# Fitting a nanobody to a HicB-like antitoxin

A lone tryptophan sat among the strands of the binding site, with small side chains beside it and acidic ones around the rim. It belonged to the target, a HicB-like antitoxin domain protein from Enterobacterales.

Target sequence: MLYPAFIEIDTDGTASGWFPDVDGCIFAGKDIDEACADAASAIRAHFEALVENELKIPAPKPMQEHIIANAAEYTGGQWAVINVDGNQVN

Starting nanobody: EVQLVESGGGLVQPGGSLRLSCAASGYTISDFITGWYRQAPGKGREFVAAIFKLGGTQYADSVKGRFTISRDNSKNTVYLQMNSLRAEDTAVYYCAARSFTAPNKYYWGQGTQVTVSS

Predicted complex (target, then binder):
């Protein structure tokens, strides 16, 4: 499943962001490569915790749906798509 | 040393409002990601809102449209404006700061109690 992530990059190269479909799943790094790696690790760990506690994994919405719903919130940054396989989870 | 101190909690009626403050010392809040989390009795700590270095914000679905996170860099303080409060918002509210360079390093405040009751 593909989850959109919104990323802010500062002039000093630091990057951070969140997944609009996954409340509280945030990530950061000293540059965009590290932030993207942190994003992939963070969402997998978040979903593992949800499954362990018998909670539902949120479904991804298309990136464009988030932009249309709240355009002002998604200005000045970049979008990435993170692939989350069904590991031991569905 | 890094310290975060929450204030502004209290008892409020349903539909009422409160503004929480998270005053930071030992660092500059604009260099960190600052978030609000809450923990109700018998439940795990729940994400509420976050404000990012460049001013991006994220909210839990349960509080969208009712809560607003903001930052005043001149006071080194992050705020959570809570409107239209409900009984389910009753919890201890914690602020937390995350560094960009220290993986998994969070600094936590001691919390402030918010009680929504008629």
């Amino acid at each position: 499943m593909l989850y959109p992530a919104f990323i802010e990059i500062d002039t000093d190269g630091t990057a951070s962001g969140w997944f609009p479909d996954v409340d509280g799943c945030i990530f950061a790094g000293k540059d965009i490569d590290e932030a993207c790696a942190d994003a992939a690790s963070a969402i997998r760990a978040h979903f593992e915790a949800l499954v362990e506690n018998e909670l539902k994994i949120p479904a991804p919405k298309p990136m464009q749906e988030h932009i249309i719903a709240n355009a002002a919130e998604y200005t000045g940054g970049q979008w990435a798509v993170i692939n989350v396989d069904g590991n031991q989870v569905n | 040393e890094v310290q975060l101190v929450e204030s502004g909690g209290g008892l409020v009626q349903p539909g009422g409002s409160l503004r929480l403050s998270c005053a930071a010392s030992g660092y500059t809040i604009s260099d960190f990601i600052t978030g609000w989390y809450r923990q109700a009795p018998g439940k795990g700590r729940e994400f509420v809102a976050a404000i990012f270095k460049l001013g991006g914000t994220q909210y839990a679905d349960s509080v969208k449209g009712r809560f607003t996170i903001s930052r005043d860099n001149s006071k080194n303080t992050v705020y959570l404006q809570m409107n239209s409060l409900r009984a389910e918002d009753t919890a201890v509210y914690y602020c937390a700061a995350r560094s960009f360079t220290a993986p998994n390093k969070y600094y936590w405040g001691q919390g402030t109690q918010v009680t929504v009751s008629s």

Every structure and binding effect described here came from computation, not measurement. Each trial made one replacement in the baseline, the best design up to that point. Residues are numbered sequentially along each chain, not by an antibody scheme.

In the starting model, the nanobody's second binding loop, CDR2, lay across target W18 and reached the acidic residues E8, D10 and D12. CDR3 covered target T14 and A28 and extended to D38 on a helix.

## The CDR2 tip and the CDR3 patch

Trial 1 made L54V in CDR2, where leucine rested against target E8 and D10 and hydrogen-bonded to E8 through its backbone. The replacement was predicted to be tolerated, and the baseline stayed as it was. Valine lost the hydrogen bond but still touched both residues, suggesting that a smaller aliphatic side chain could cover this spot.

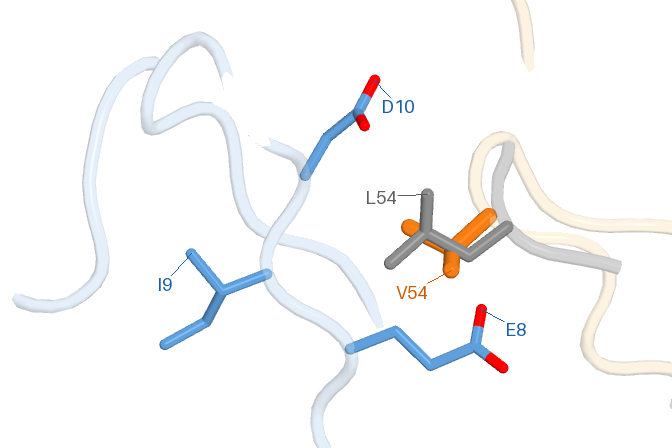
L54V beside target E8, I9 and D10, with the old side chain gray, the new one orange and target residues blue. The close-ups each come from a single predicted structure, whose polar contacts are dashed; some don't hold up in repeat predictions, and the text doesn't count them.

Trial 2 made P103K in CDR3, at a proline with no consistent target contact. Predicted affinity rose, and K103 entered the baseline. The lysine only grazed target D38 and S41, while binder Q58 gained a hydrogen bond to the backbone of target G24. Attraction to an acidic surface or a freer loop may have helped, but such light contact did not settle the cause.

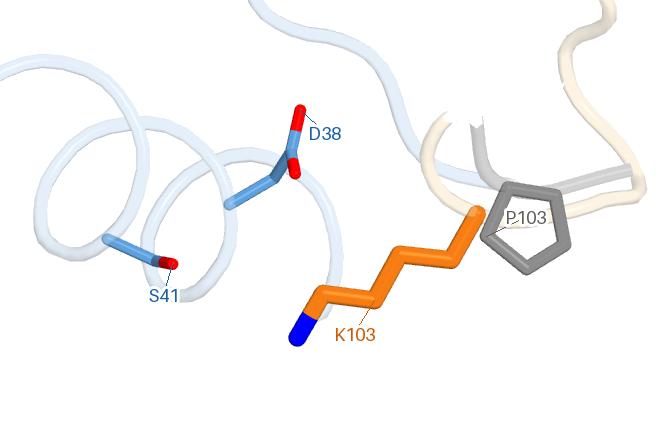
P103K near target D38 and S41.

In trial 3, F100I replaced a CDR3 ring that lay over target T14, A15, S16 and A28. This design was expected to be a stronger binder and became the baseline. Isoleucine touched T14 and A28, and its backbone hydrogen-bonded to that of target G29. The smaller side chain probably let the two main chains approach each other.

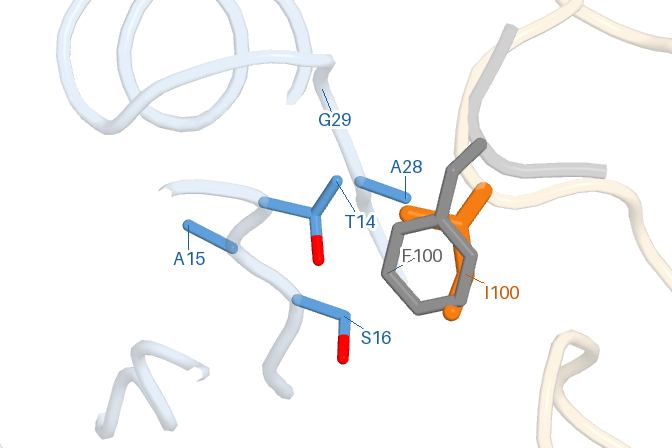
F100I among target T14, A15, S16, A28 and G29.

Trial 4 tested R98K, at a CDR3 arginine that leaned on target I26 and formed a salt bridge with D38. The replacement was predicted to weaken binding and was dropped. Lysine kept both interactions and also reached target F27, so the contacts offered no clear explanation. Arginine's broad guanidinium group may simply have paired better with the carboxylate.

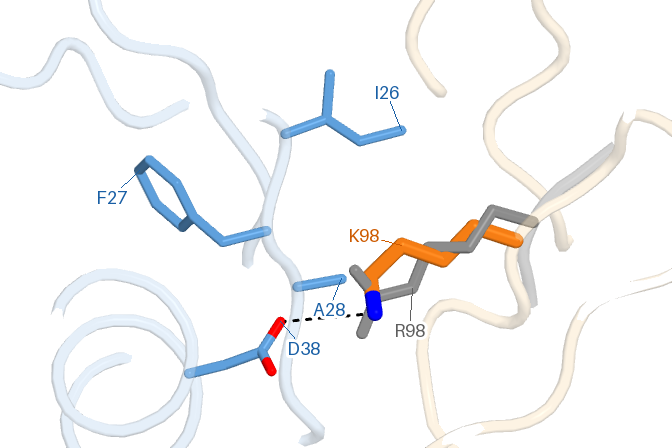
R98K with target I26, F27, A28 and D38.

Trial 5 made I100T, exchanging the isoleucine that touched target T14 and A28 and bonded to G29. Predicted affinity fell, so isoleucine stayed. Threonine held on to A28 and the backbone bond but lost T14, and binder R98 shifted from target I26 to F27. Taken with the phenylalanine result, this suggested a preference for a medium-sized hydrophobic side chain.

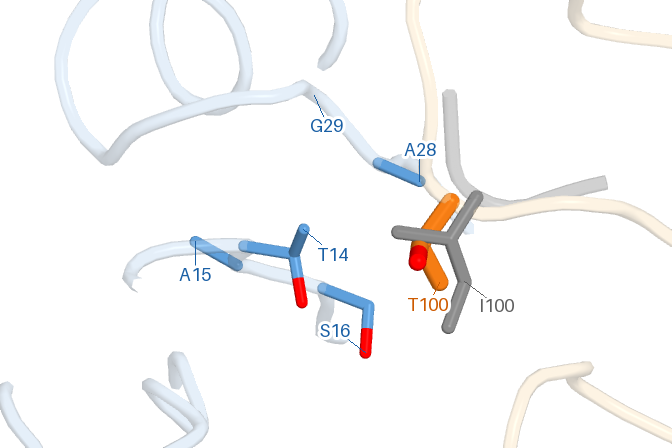
I100T beside target T14, A28 and G29.

## CDR2 along the acidic strand

Trial 6 introduced G55R at a glycine that only brushed target E8. Predicted affinity was essentially unchanged, and the baseline kept glycine. Arginine hydrogen-bonded to target T75 and, through its backbone, to E8, while binder I100 lost contact with target T14. The gains may have been offset by that loss or by the cost of taking polar groups out of water.

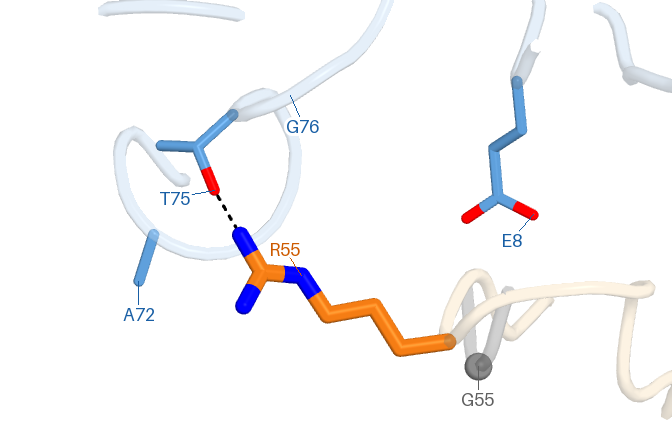
G55R near target E8, A72, T75 and G76.

Trial 7, L54H, returned to the leucine lying against target E8 and D10. It was predicted to be severely damaging. Histidine touched only E8 and lacked the backbone bond. Nearby hydrogen bonds also disappeared, from binder G56, T57 and Q58 to target E8, E73 and G24 respectively. A polar ring apparently unsettled the loop in a way that valine had not.

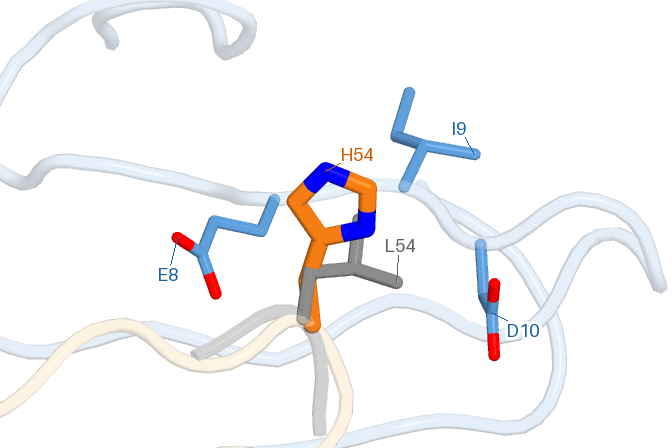
L54H against target E8, I9 and D10.

In trial 8, K53R replaced a lysine that lay along target D10, formed salt bridges with D10 and D12, and hydrogen-bonded to T14. Predicted affinity fell sharply. Arginine preserved the D10 and T14 interactions but missed D12. Positive charge alone seemed insufficient, perhaps because lysine's compact tip fitted between these partners better than a wide, flat one.

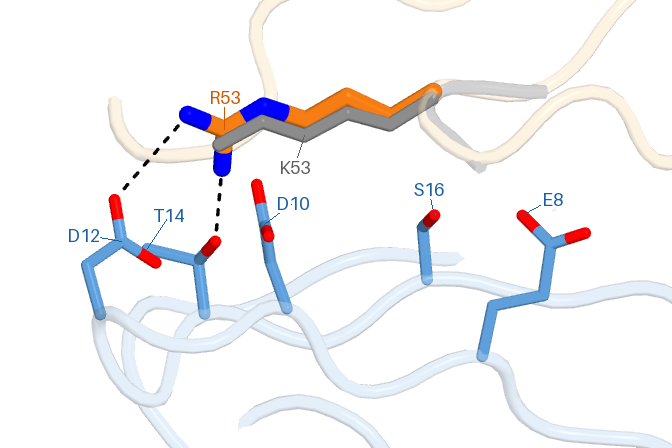
K53R among target D10, D12 and T14.

Trial 9 made G56K, at a glycine whose backbone bonded to target E8. The replacement was predicted to be roughly neutral and was not carried forward. Lysine stretched across target F6, E8, W18 and E73, forming a salt bridge with E8 and a hydrogen bond to the T75 backbone. Binder Q58 traded its bonds to target F19 and V22 for bonds to W18 and E73, and binder L54 lost its bond to E8. The new interactions seemed only to compensate for those displaced.

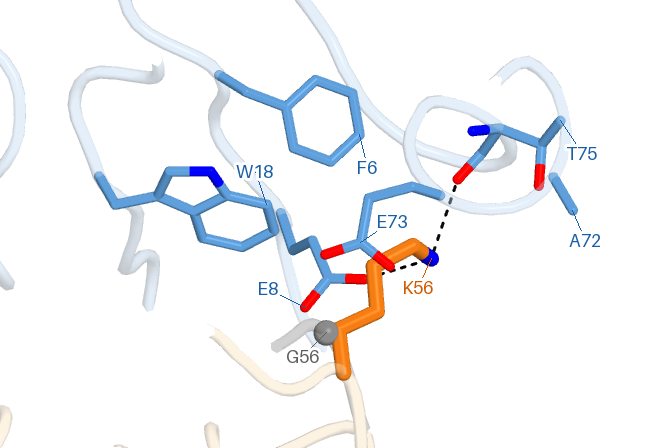
G56K with target F6, E8, W18, E73 and T75.

Trial 10 tried L54Y, again at the leucine covering target E8 and D10. The variant was expected to be a much weaker binder. It could not be placed reliably on the target, so its contacts remained unknown. As with histidine, a ring may have been too awkward for the space.

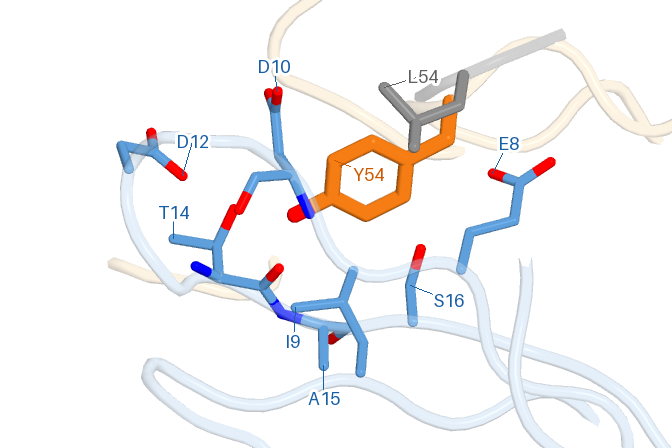
L54Y laid onto the baseline's pose, near target E8, D10, T14 and S16.

## The central strands and the nearby turn

Trial 11 made F52L in CDR2, where phenylalanine nestled against target G17, W18 and I26. This was predicted to weaken binding greatly. Leucine touched S16, G17 and W18 but no longer reached I26. Binder R98 also left I26, and binder T57 and Q58 lost their bonds to target E73 and G24. Because glycine leaves a hollow in a strand's surface, a broad ring probably spanned this patch better.

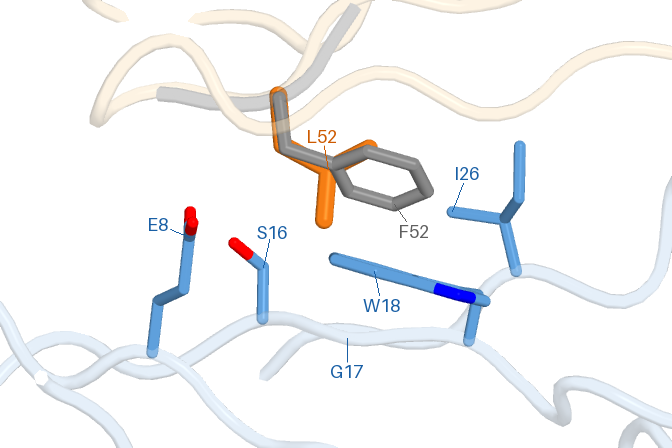
F52L over target S16, G17, W18 and I26.

Trial 12 put proline in place of the leucine next to target E8 and D10, giving L54P. Predicted affinity fell steeply. Proline touched both residues but made no backbone bond to E8, and the bonds from binder T57 and Q58 to target E73 and G24 vanished. Valine had lost the E8 bond harmlessly, so proline's constraint on loop shape was the likelier cause.

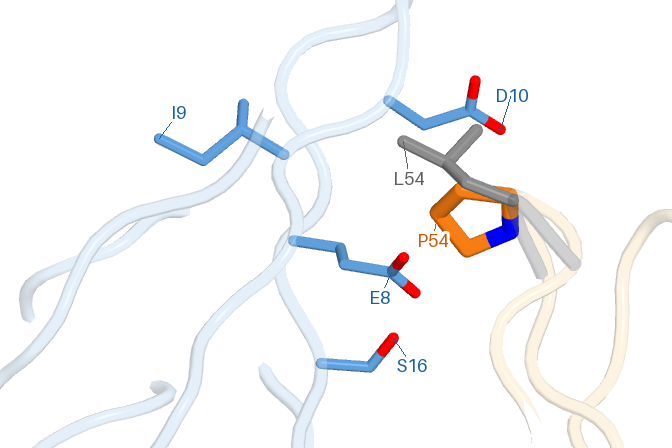
L54P beside target E8, I9, D10 and S16.

In trial 13, T101Y replaced a CDR3 threonine in faint contact with target T14 and K30. The result was expected to be a weaker binder. Tyrosine hydrogen-bonded to target D12 and rested on T14, but binder I100 lost its backbone bond to target G29. Accommodating the ring may have pulled the neighboring main chain away.

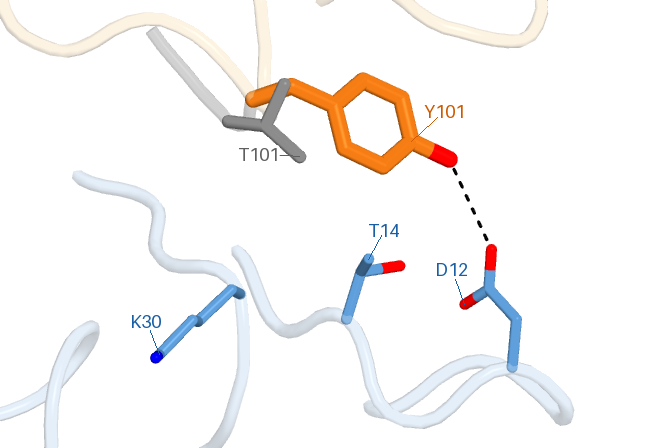
T101Y near target D12, T14 and K30.

Trial 14, K53Y, revisited the lysine held by target D10, D12 and T14. The replacement was predicted to be highly damaging. Tyrosine lay over T14, A15 and S16 and made a backbone bond to E8, but the salt bridges were gone, as was the bond from binder I100 to target G29. Like the arginine result, this pointed to a need for a well-placed charge between the aspartates.

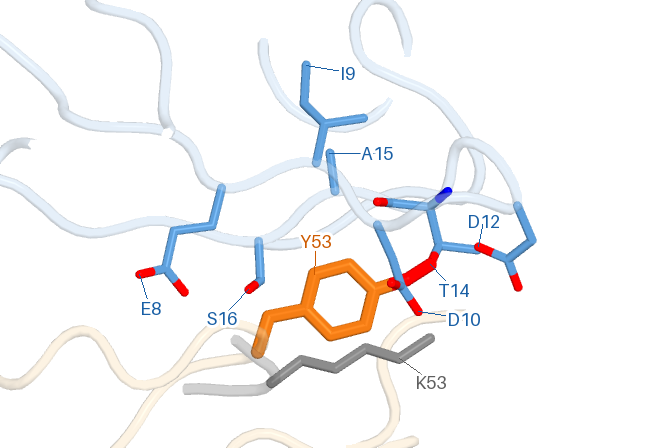
K53Y among target E8, D10, D12, T14, A15 and S16.

Trial 15 made L54I, swapping the leucine on target E8 and D10 for its isomer. Predicted affinity fell. Isoleucine kept leucine's contacts, and binder R98 and K103 picked up target F27 and E34, but binder T57 lost its bond to target E73. Branching near the backbone could not be the whole reason, since valine shares it. Branching combined with extra bulk may have nudged the loop.

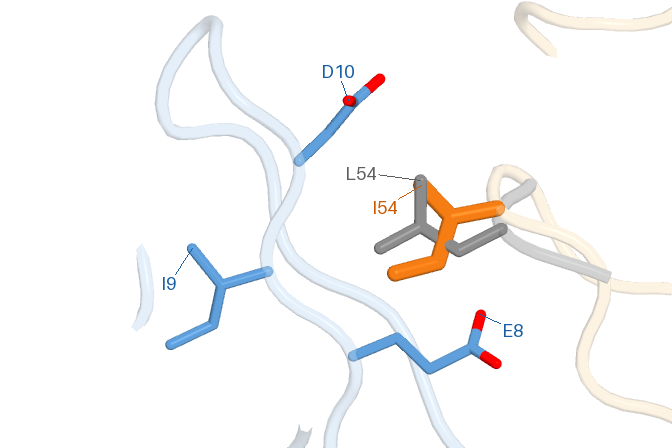
L54I against target E8, I9 and D10.

## CDR1 and the flank of CDR2

Trial 16 tested I33Y in CDR1, where isoleucine sat against target S16 and I26. A far weaker binder was expected from this replacement. Tyrosine retained only I26, while binder F52 lost contact with target G17, K53 lost its salt bridge to target D12, and Q58 lost its bond to target V22. The larger side chain probably crowded CDR2 out of position.

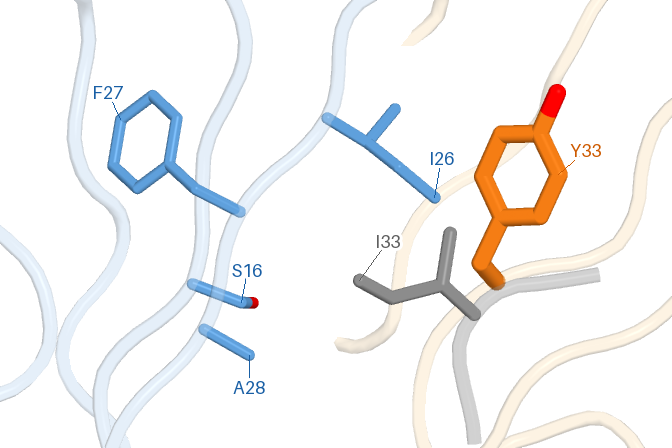
I33Y with target S16, I26, F27 and A28.

Trial 17 made T57P, at a CDR2 threonine whose backbone hydrogen-bonded to target E73. It was predicted to weaken binding substantially. Proline hardly reached E73, and bonds from binder G56 to target E8 and from binder Q58 to target F19 and V22 were lost too. Proline has no backbone NH to donate, and its rigid ring likely distorted the neighboring residues as well.

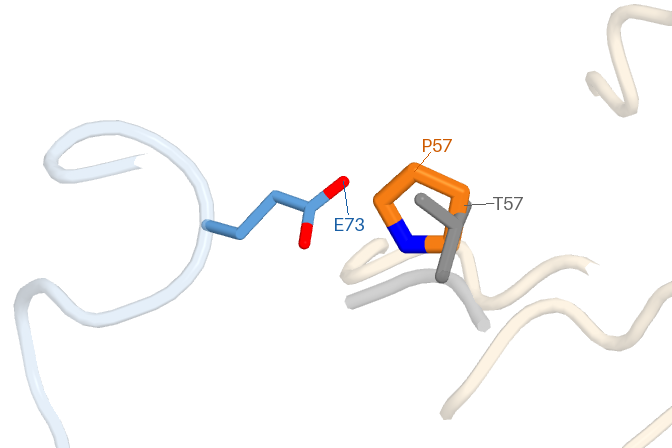
T57P beside target E73.

## The interface as a whole

The best design was the baseline established in trial 3, carrying P103K and F100I. It was expected to be a much stronger binder than the starting nanobody, although its interface was modelled with only moderate confidence.

Final nanobody: EVQLVESGGGLVQPGGSLRLSCAASGYTISDFITGWYRQAPGKGREFVAAIFKLGGTQYADSVKGRFTISRDNSKNTVYLQMNSLRAEDTAVYYCAARSITAKNKYYWGQGTQVTVSS

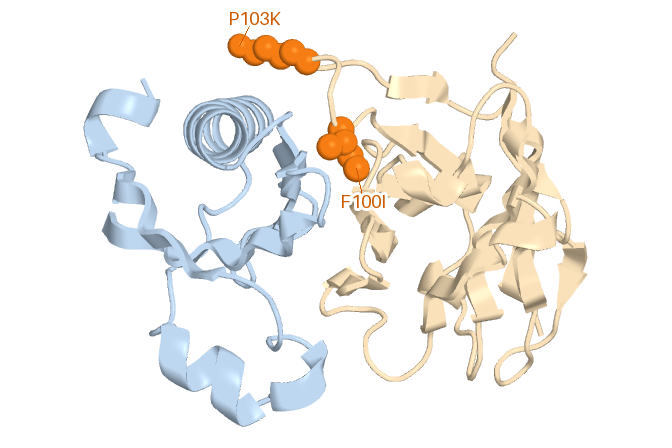
The final complex, with the target pale blue, the binder pale orange, and binder I100 and K103 as orange spheres.

The predictions favored a closely fitted hydrophobic center. On the binder, that meant an aromatic F52 against target G17, W18 and I26, a compact I33 beside it, and a medium-sized I100 whose backbone could meet target G29. Position 54 did best with leucine or valine, less well with isoleucine, and very poorly with histidine, tyrosine or proline.

Around that center, the models preferred positive charges of particular shapes: lysine at binder position 53 for target D10 and D12, arginine at 98 for target D38, and lysine over proline at 103. Extra charges at 55 or 56 brought no predicted gain.

The predictions also favored keeping the CDR2 shape that let binder T57 bond to target E73 and binder Q58 reach the target backbone beyond W18. They argued against proline at 54 or 57 and tyrosine at 33, 53 or 101. On this surface, new contacts did not raise predicted affinity when they came at the expense of hydrogen bonds elsewhere in the interface.